Side-chain changes in a minibinder against a TetR C-terminal domain

The surface covered by the binder was mostly helical, with aromatic and aliphatic side chains set among charged ones. It belonged to a Hyphomicrobiales protein containing a Proteobacteria-type TetR transcriptional regulator C-terminal domain. All structures and binding outcomes here were computed predictions, and none was measured experimentally.

Target sequence: MLTRLGKAFVEFLCQPSGISPLRTVMSIAERMPEVGRSFYEAGPMCGITRLGAHLDAQVEARVLKIEDTEVAAAQALDSCQSTMFKPLLFNAGGAPTEERVAYVVGIAVRTFLAAYQRR

Starting minibinder, 68 residues: NLFAFLDDISLDDLTEEELKELFKEEDDRAIRKVVKLFRKLKKNPDKYGVTDRAAKKIDDFLKAYPNQ

Predicted starting complex, target first:
């Protein structure tokens, strides 16, 4: 599940439809923090909360051992985008290939499981 | 919306394509909330301290999302 989720997240995020609204909200958020909060709560925070709820179930099933599932969920999503999203956000690189996405997401998932997998 | 009842469906049951649609749906909801706020600010820019530079960014955003 985590690998499928990470790949879907990065592939969506790296499209123009993912990046353009974020750039606009970021450019206004310092002056108008209500705009930043509304965007974050309706988009990014919903994704974190949904993954966090899934991680809670994995802790209950004794598959994972996690102290803070909200932080773990946020870190899982953040690590999946490493080296790919920020260059696009700054117009410093092109869209990643599917192979590159799978490679980076694979590292993020292995790191996550090394930290949180029970036994 | 295809996933209006996702509270009854586990993330484990979703394909990669369905997960992409889920993220798009979350993003569309965030955009709709921003559009609503931007329309409010545009109607009363002096009340909310909207500068000319911010007003241009608001107008450009609303042009990109005319049906939201």
């Amino acid at each position: 599940m985590l690998t499928r989720l990470g790949k879907a997240f990065v592939e969506f995020l790296c499209q123009p439809s993912g990046i353009s609204p974020l750039r606009t909200v970021m450019s206004i958020a310092e002056r108008m923090p209500e705009v930043g909060r509304s965007f974050y709560e309706a988009g990014p925070m919903c994704g974190i909360t949904r993954l966090g709820a899934h991680l809670d179930a994995q802790v209950e099933a004794r598959v994972l051992k996690i102290e803070d599932t909200e932080v773990a969920a946020a870190q899982a999503l953040d690590s999946c985008q490493s080296t790919m999203f920020k260059p696009l956000l700054f117009n410093a690189g092109g869209a990643p290939t599917e192979e590159r996405v799978a490679y980076v997401v694979g590292i993020a998932v292995r790191t996550f499981l090394a930290a949180y997998q029970r036994r | 919306n295809l996933f209006a009842f996702l509270d009854d469906i586990s993330l484990d049951d979703l394909t990669e394509e369905e997960l992409k649609e889920l993220f798009k749906e979350e993003d569309d909801r965030a955009i709709r909330k921003v559009v609503k706020l931007f329309r409010k600010l545009k109607k009363n820019p002096d009340k909310y301290g909207v500068t000319d530079r911010a007003a241009k960014k608001i107008d450009d955003f609303l042009k990109a999302y005319p049906n939201q």

Each variant was made from the working design, the best one up to that point. At first this was the starting binder, which could not be placed on the target with confidence.

Val34→Arg + Phe38→Met + Leu41→Val, all in the binder's second helix, underperformed in silico and was dropped. Neither the start nor this variant had a reliable pose, so contacts could not explain the decline.

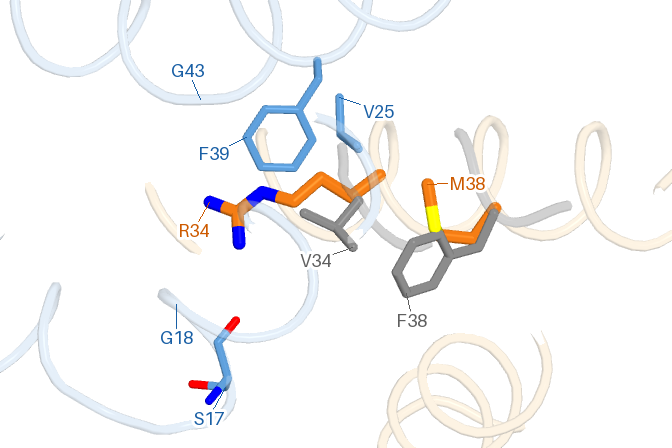
Val34→Arg and Phe38→Met with the old binder laid onto the new pose, old side chains in gray, new in orange, and target Ser17, Gly18, Val25, Phe39 and Gly43 in blue. Dashes in these pictures mark polar contacts in a single prediction; the description keeps to bonds found in a majority of the models.

With Phe61→Glu, in the third helix, predicted affinity fell, and the start remained the working design. An aromatic ring had given way to a carboxylate, but the pose was still too uncertain to show what either touched.

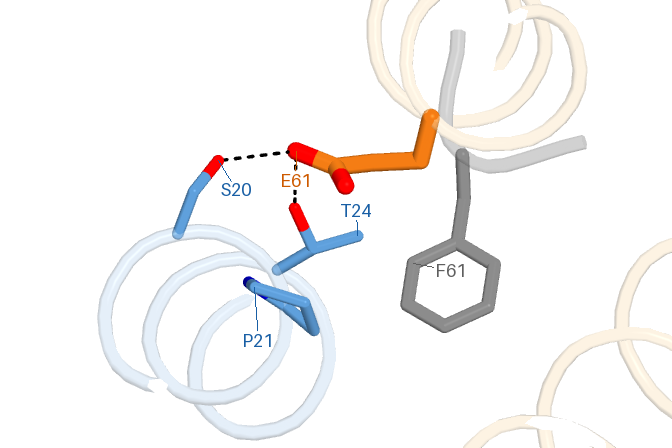
Phe61→Glu with target Ser20, Pro21 and Thr24.

Asp27→Gln, in the second helix, raised predicted affinity greatly and was kept. The binder now had a credible pose, in which its Gln27 lay against target Phe12, Gly18 and Pro21 and hydrogen-bonded to the Gly18 backbone. Glutamine is longer than aspartate, uncharged and able to donate hydrogen bonds, which probably suited this mix of nonpolar surface and exposed backbone.

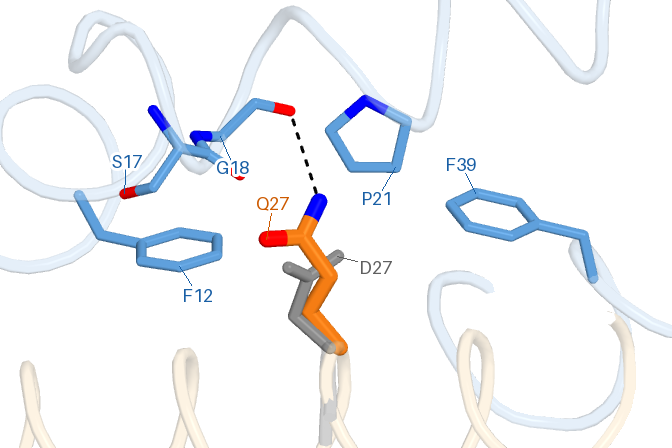
Asp27→Gln with target Phe12, Ser17, Gly18, Pro21 and Phe39.

Asp12→Glu + Leu22→Phe + Lys24→Gln + Glu26→Ala outperformed the working design in silico and replaced it. In the binder's first loop, Glu12 kept its contacts with target Met1 and Arg4 and also reached His54. On the second helix, Phe22 added target Cys46 to the leucine's contact with Arg50, Gln24 stayed on target Phe12, and Ala26 traded a salt bridge with target Arg50 for contact with Cys46. Broader packing may have outweighed the lost charge pair, though no single change could be credited.

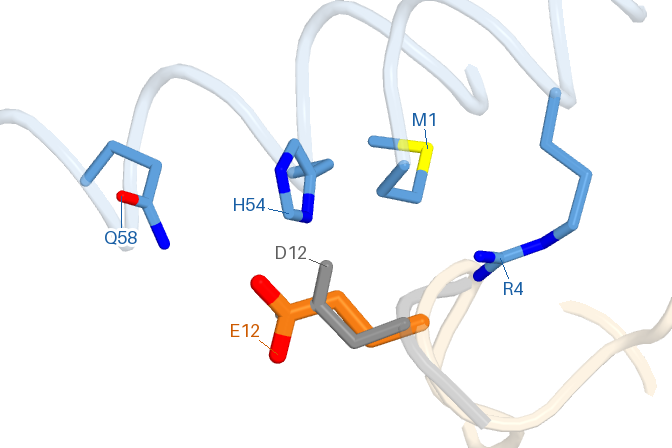
Asp12→Glu with target Met1, Arg4, His54 and Gln58.

Leu11→Lys + Lys20→Arg + Gln24→Asn + Thr51→Val brought a large fall in predicted affinity and was discarded. Binder Leu11 had nestled among target Met1, Arg50, Leu51 and His54, whereas lysine found no stable partner, and the neighboring binder Glu12 lost its hold on target Arg4 and His54. Binder Arg20 gained a salt bridge to target Glu11, the shorter Asn24 only grazed target Phe12 and Gln15, and position 51 made little contact either way. Losing the loop's hydrophobic anchor was a plausible cause, but it was not isolated.

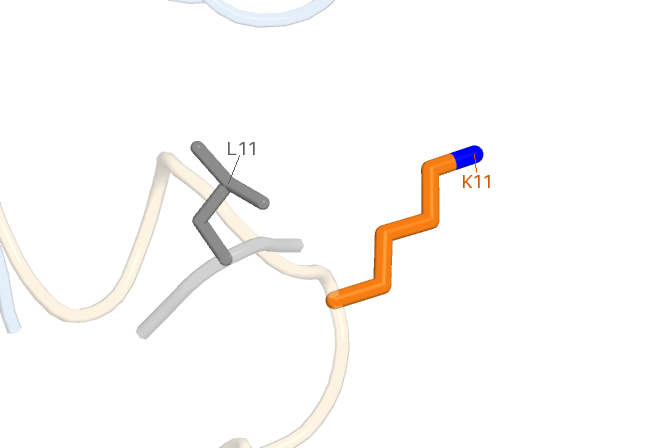
Leu11→Lys, with the old binder laid onto the new pose.

Gln27→Val underperformed by a wide margin in silico, so glutamine stayed. Valine still touched target Phe12, but the contact with target Phe39 and the hydrogen bonds to the Ser17 and Gly18 backbone were gone. Binder Phe22 and Ala26 also came away from target Cys46. The position appeared to need reach and a polar tip, and valine has neither.

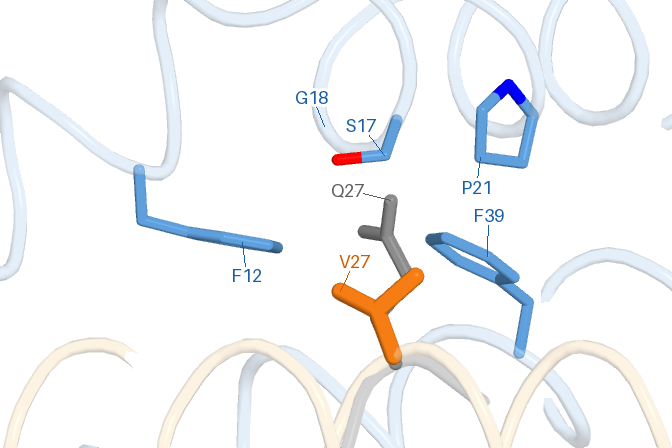
Gln27→Val with target Phe12, Ser17, Gly18, Pro21 and Phe39.

After Ile9→Gln + Leu19→Gln + Ala54→Glu, predicted affinity rose, and all three were carried forward. On the third helix, Ala54 had only brushed target Ile28 and Met32, while Glu54 rested on Met32 and formed a salt bridge with target Arg31. Binder Gln19 gave up packing with target Arg4 but stayed on Leu5 and hydrogen-bonded to its backbone. Binder position 9 kept its backbone bond to target Arg50, which gained a salt bridge from binder Asp7. The new polar contacts probably helped, although their shares could not be separated.

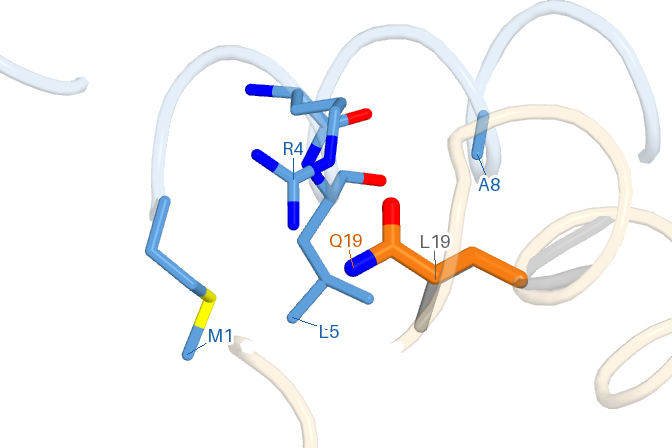
Leu19→Gln with target Met1, Arg4, Leu5 and Ala8.

Leu14→Met + Glu16→Gln + Phe61→Tyr left predicted affinity about level and was not adopted. Binder position 14 still bonded to target Arg4 through its backbone, and Tyr61 covered target Pro21 and Thr24 as phenylalanine had. Binder Gln16 replaced a like-charge approach to target Glu11 with a hydrogen bond, yet the set showed no net benefit.

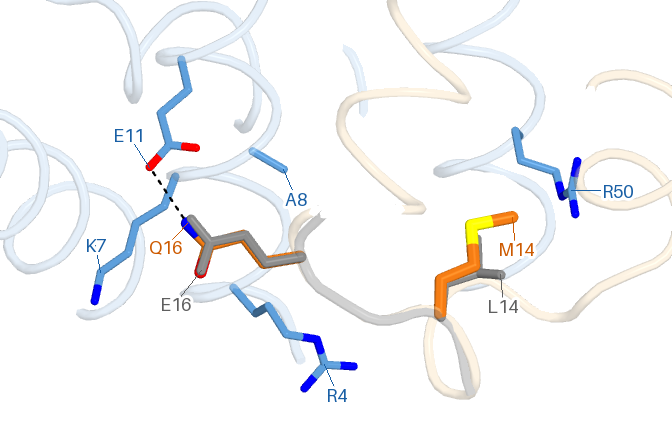
Glu16→Gln and Leu14→Met with target Arg4, Lys7, Ala8, Glu11 and Arg50.

Leu41→Tyr, in the second helix, outperformed in silico and entered the working design. Leucine had touched only target Met32, while tyrosine spanned Met32 and Val35. The larger ring probably covered this nonpolar patch more fully.

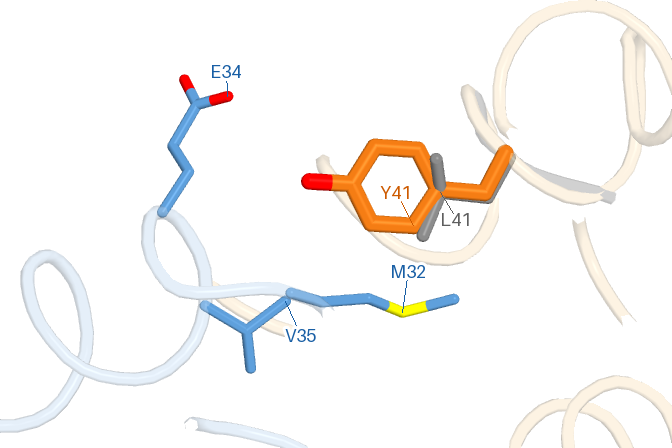
Leu41→Tyr with target Met32, Glu34 and Val35.

Asp8→Gln, in the first helix, made no appreciable difference to predicted affinity and was left out. Aspartate had no lasting contact and glutamine merely skimmed target Arg50, consistent with a position at the fringe of the interface.

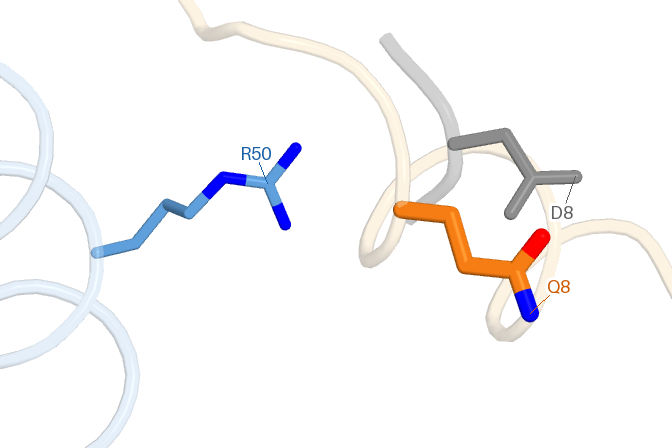
Asp8→Gln with target Arg50.

With Leu14→Asp + Phe22→Ala + Gln27→Arg + Leu37→Met, predicted affinity fell, and the working design stood. Binder Phe22 had covered target Cys46, Gly47 and Arg50, whereas alanine scarcely reached Arg50. Binder Arg27 hydrogen-bonded to target Gln15 in place of the Ser17 backbone, and Met37 added contact with target Ser38. Binder Asp14 gained a salt bridge to target Arg50, but the backbone bonds from binder Leu6 and Gln9 to that arginine disappeared. The added contacts apparently did not repay the lost packing and backbone bonds, though the blame could not be assigned to one change.

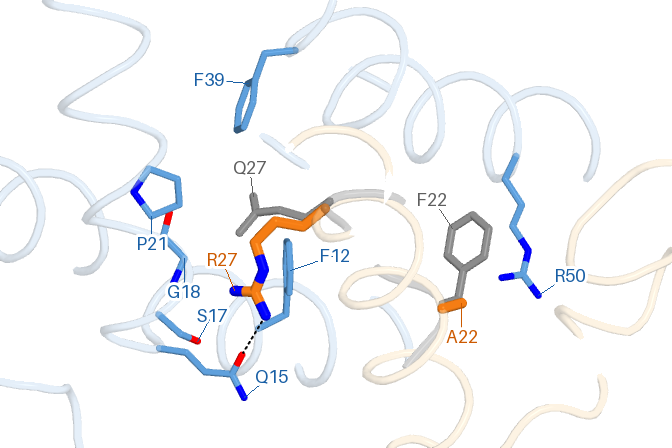
Gln27→Arg and Phe22→Ala with target Phe12, Gln15, Ser17, Gly18 and Arg50.

Phe61→Leu lowered predicted affinity sharply and was rejected. Leucine touched the same target residues, Pro21 and Thr24, so the local contacts did not explain the size of the fall. Farther off, binder Tyr41 lost target Val35 while gaining a hydrogen bond to Glu34, and binder Tyr48 lost its backbone bond to target Arg31. Since tyrosine had been tolerated here in a combined variant and glutamate had fared poorly, an aromatic ring may have helped seat this end of the binder.

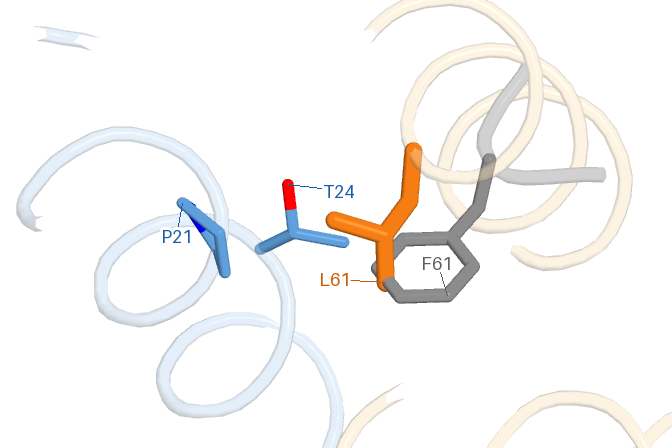
Phe61→Leu with target Pro21 and Thr24.

Leu6→Tyr, in the first helix, performed on a par with the working design in silico and was not retained. Both residues hydrogen-bonded to target Arg50 through the binder backbone, an interaction that depends little on the side chain.

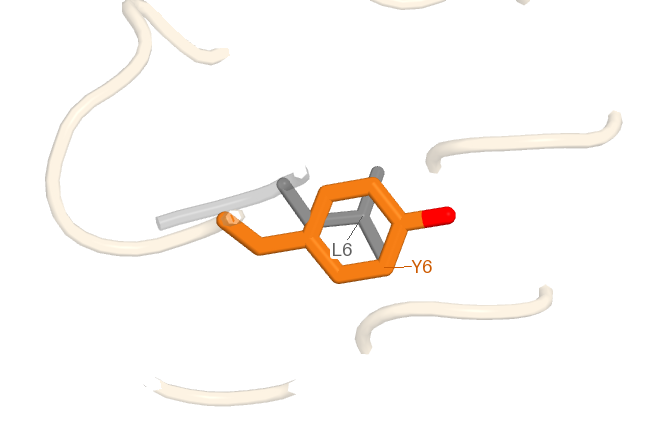
Leu6→Tyr in the binder.

Glu16→Gln on its own left predicted affinity essentially unchanged, so glutamate remained. Glutamine kept the packing on target Arg4 and Ala8, added Lys7, and hydrogen-bonded to target Glu11 where two acids had been close. The contacts looked more favorable and did not explain the flat result. Perhaps the target's nearby Arg4 and Lys7 had already offset the repulsion.

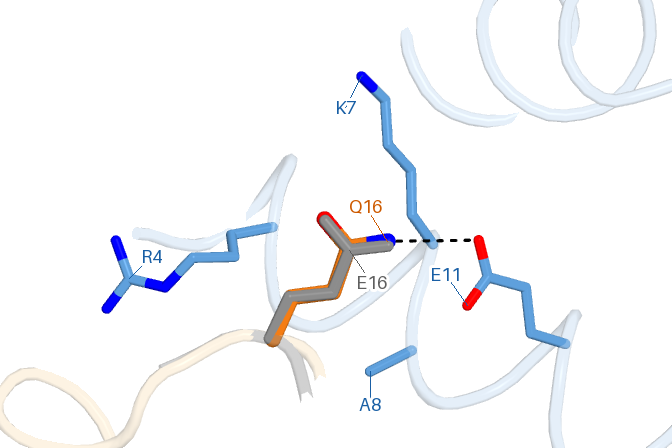
Glu16→Gln with target Arg4, Lys7, Ala8 and Glu11.

Asp8→Gln + Glu16→Gln + Lys33→Arg roughly matched the working design in silico and was set aside. The glutamines repeated their earlier contacts, and binder Arg33 added target Ser38 to the lysine's contact with Ala42. Changes that had been neutral separately gave no gain in this combination either.

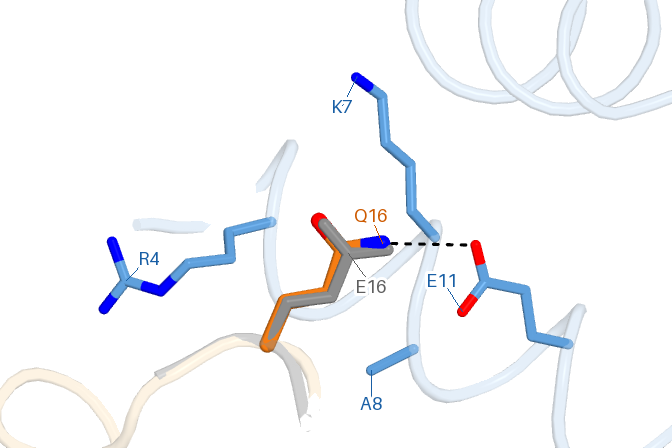
Glu16→Gln shown among target Arg4, Lys7, Ala8 and Glu11.

With Gln9→Val, in the first loop, predicted affinity held steady, and glutamine was kept. The binder's backbone bond to target Arg50 had now persisted with isoleucine, glutamine and valine. This suggested that the earlier gain involving Ile9→Gln owed more to the accompanying changes.

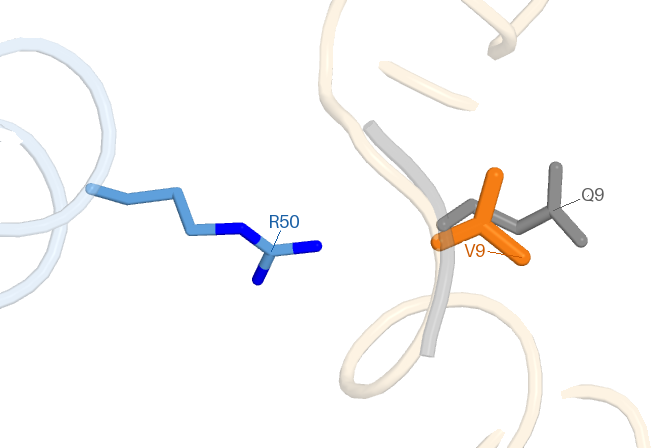
Gln9→Val with target Arg50.

Leu14→Asn + Phe23→Met + Glu54→Asn underperformed in silico and was dropped. Binder Phe23 had contacted target Leu5, Ala8, Phe9 and Phe12, and methionine no longer reached Leu5. Binder Asn54 lost the salt bridge to target Arg31, and Asn14 lost the backbone bond to target Arg4. The bonds from binder Leu6, Asp7 and Gln9 to target Arg50 also went. Any of these losses could have contributed.

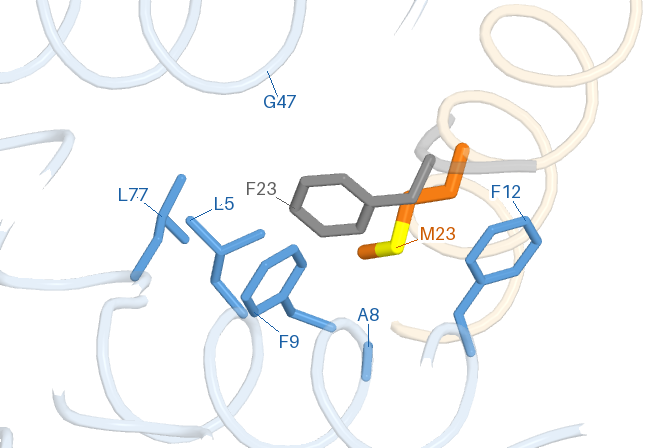
Phe23→Met with target Leu5, Ala8, Phe9, Phe12, Gly47 and Leu77.

The best design overall was the one established by Leu41→Tyr, carrying Ile9→Gln + Asp12→Glu + Leu19→Gln + Leu22→Phe + Lys24→Gln + Glu26→Ala + Asp27→Gln + Leu41→Tyr + Ala54→Glu. It far outperformed the start in silico, and its interface was predicted with confidence.

Final sequence: NLFAFLDDQSLEDLTEEEQKEFFQEAQDRAIRKVVKLFRKYKKNPDKYGVTDREAKKIDDFLKAYPNQ

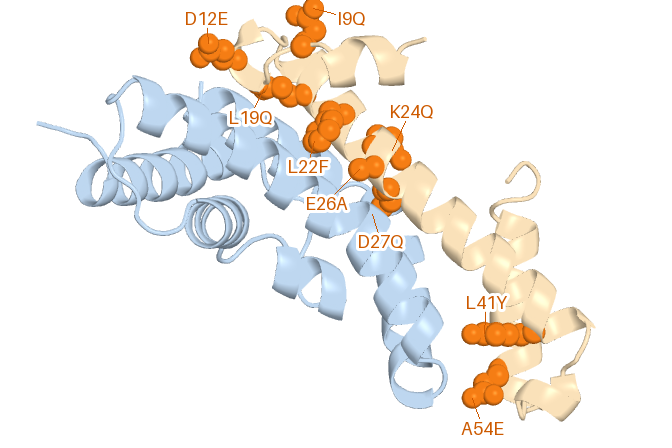
The whole final complex, with the target in pale blue, the binder in pale orange and side chains that differ from the start as orange spheres.

The predictions most clearly favored three binder features, each tested singly: glutamine at 27, lying on target Phe12 and bonding to the backbone around Ser17; an aromatic ring at 61, over target Pro21 and Thr24; and tyrosine at 41, across target Met32 and Val35. Less directly, combined variants favored leucine at 11 against target Met1 and Leu51, phenylalanine at 22 by target Cys46 and Arg50, phenylalanine at 23 on the target patch from Leu5 to Phe12, and glutamate at 54 opposite target Arg31. Binder positions 6, 8, 9, 16 and 33 tolerated the substitutions tried. The predictions disfavored aspartate or valine at 27 and leucine or glutamate at 61, along with combinations that put a charge at 11, removed the ring at 22 or 23, or broke the binder's backbone bonds to target Arg4 and Arg50.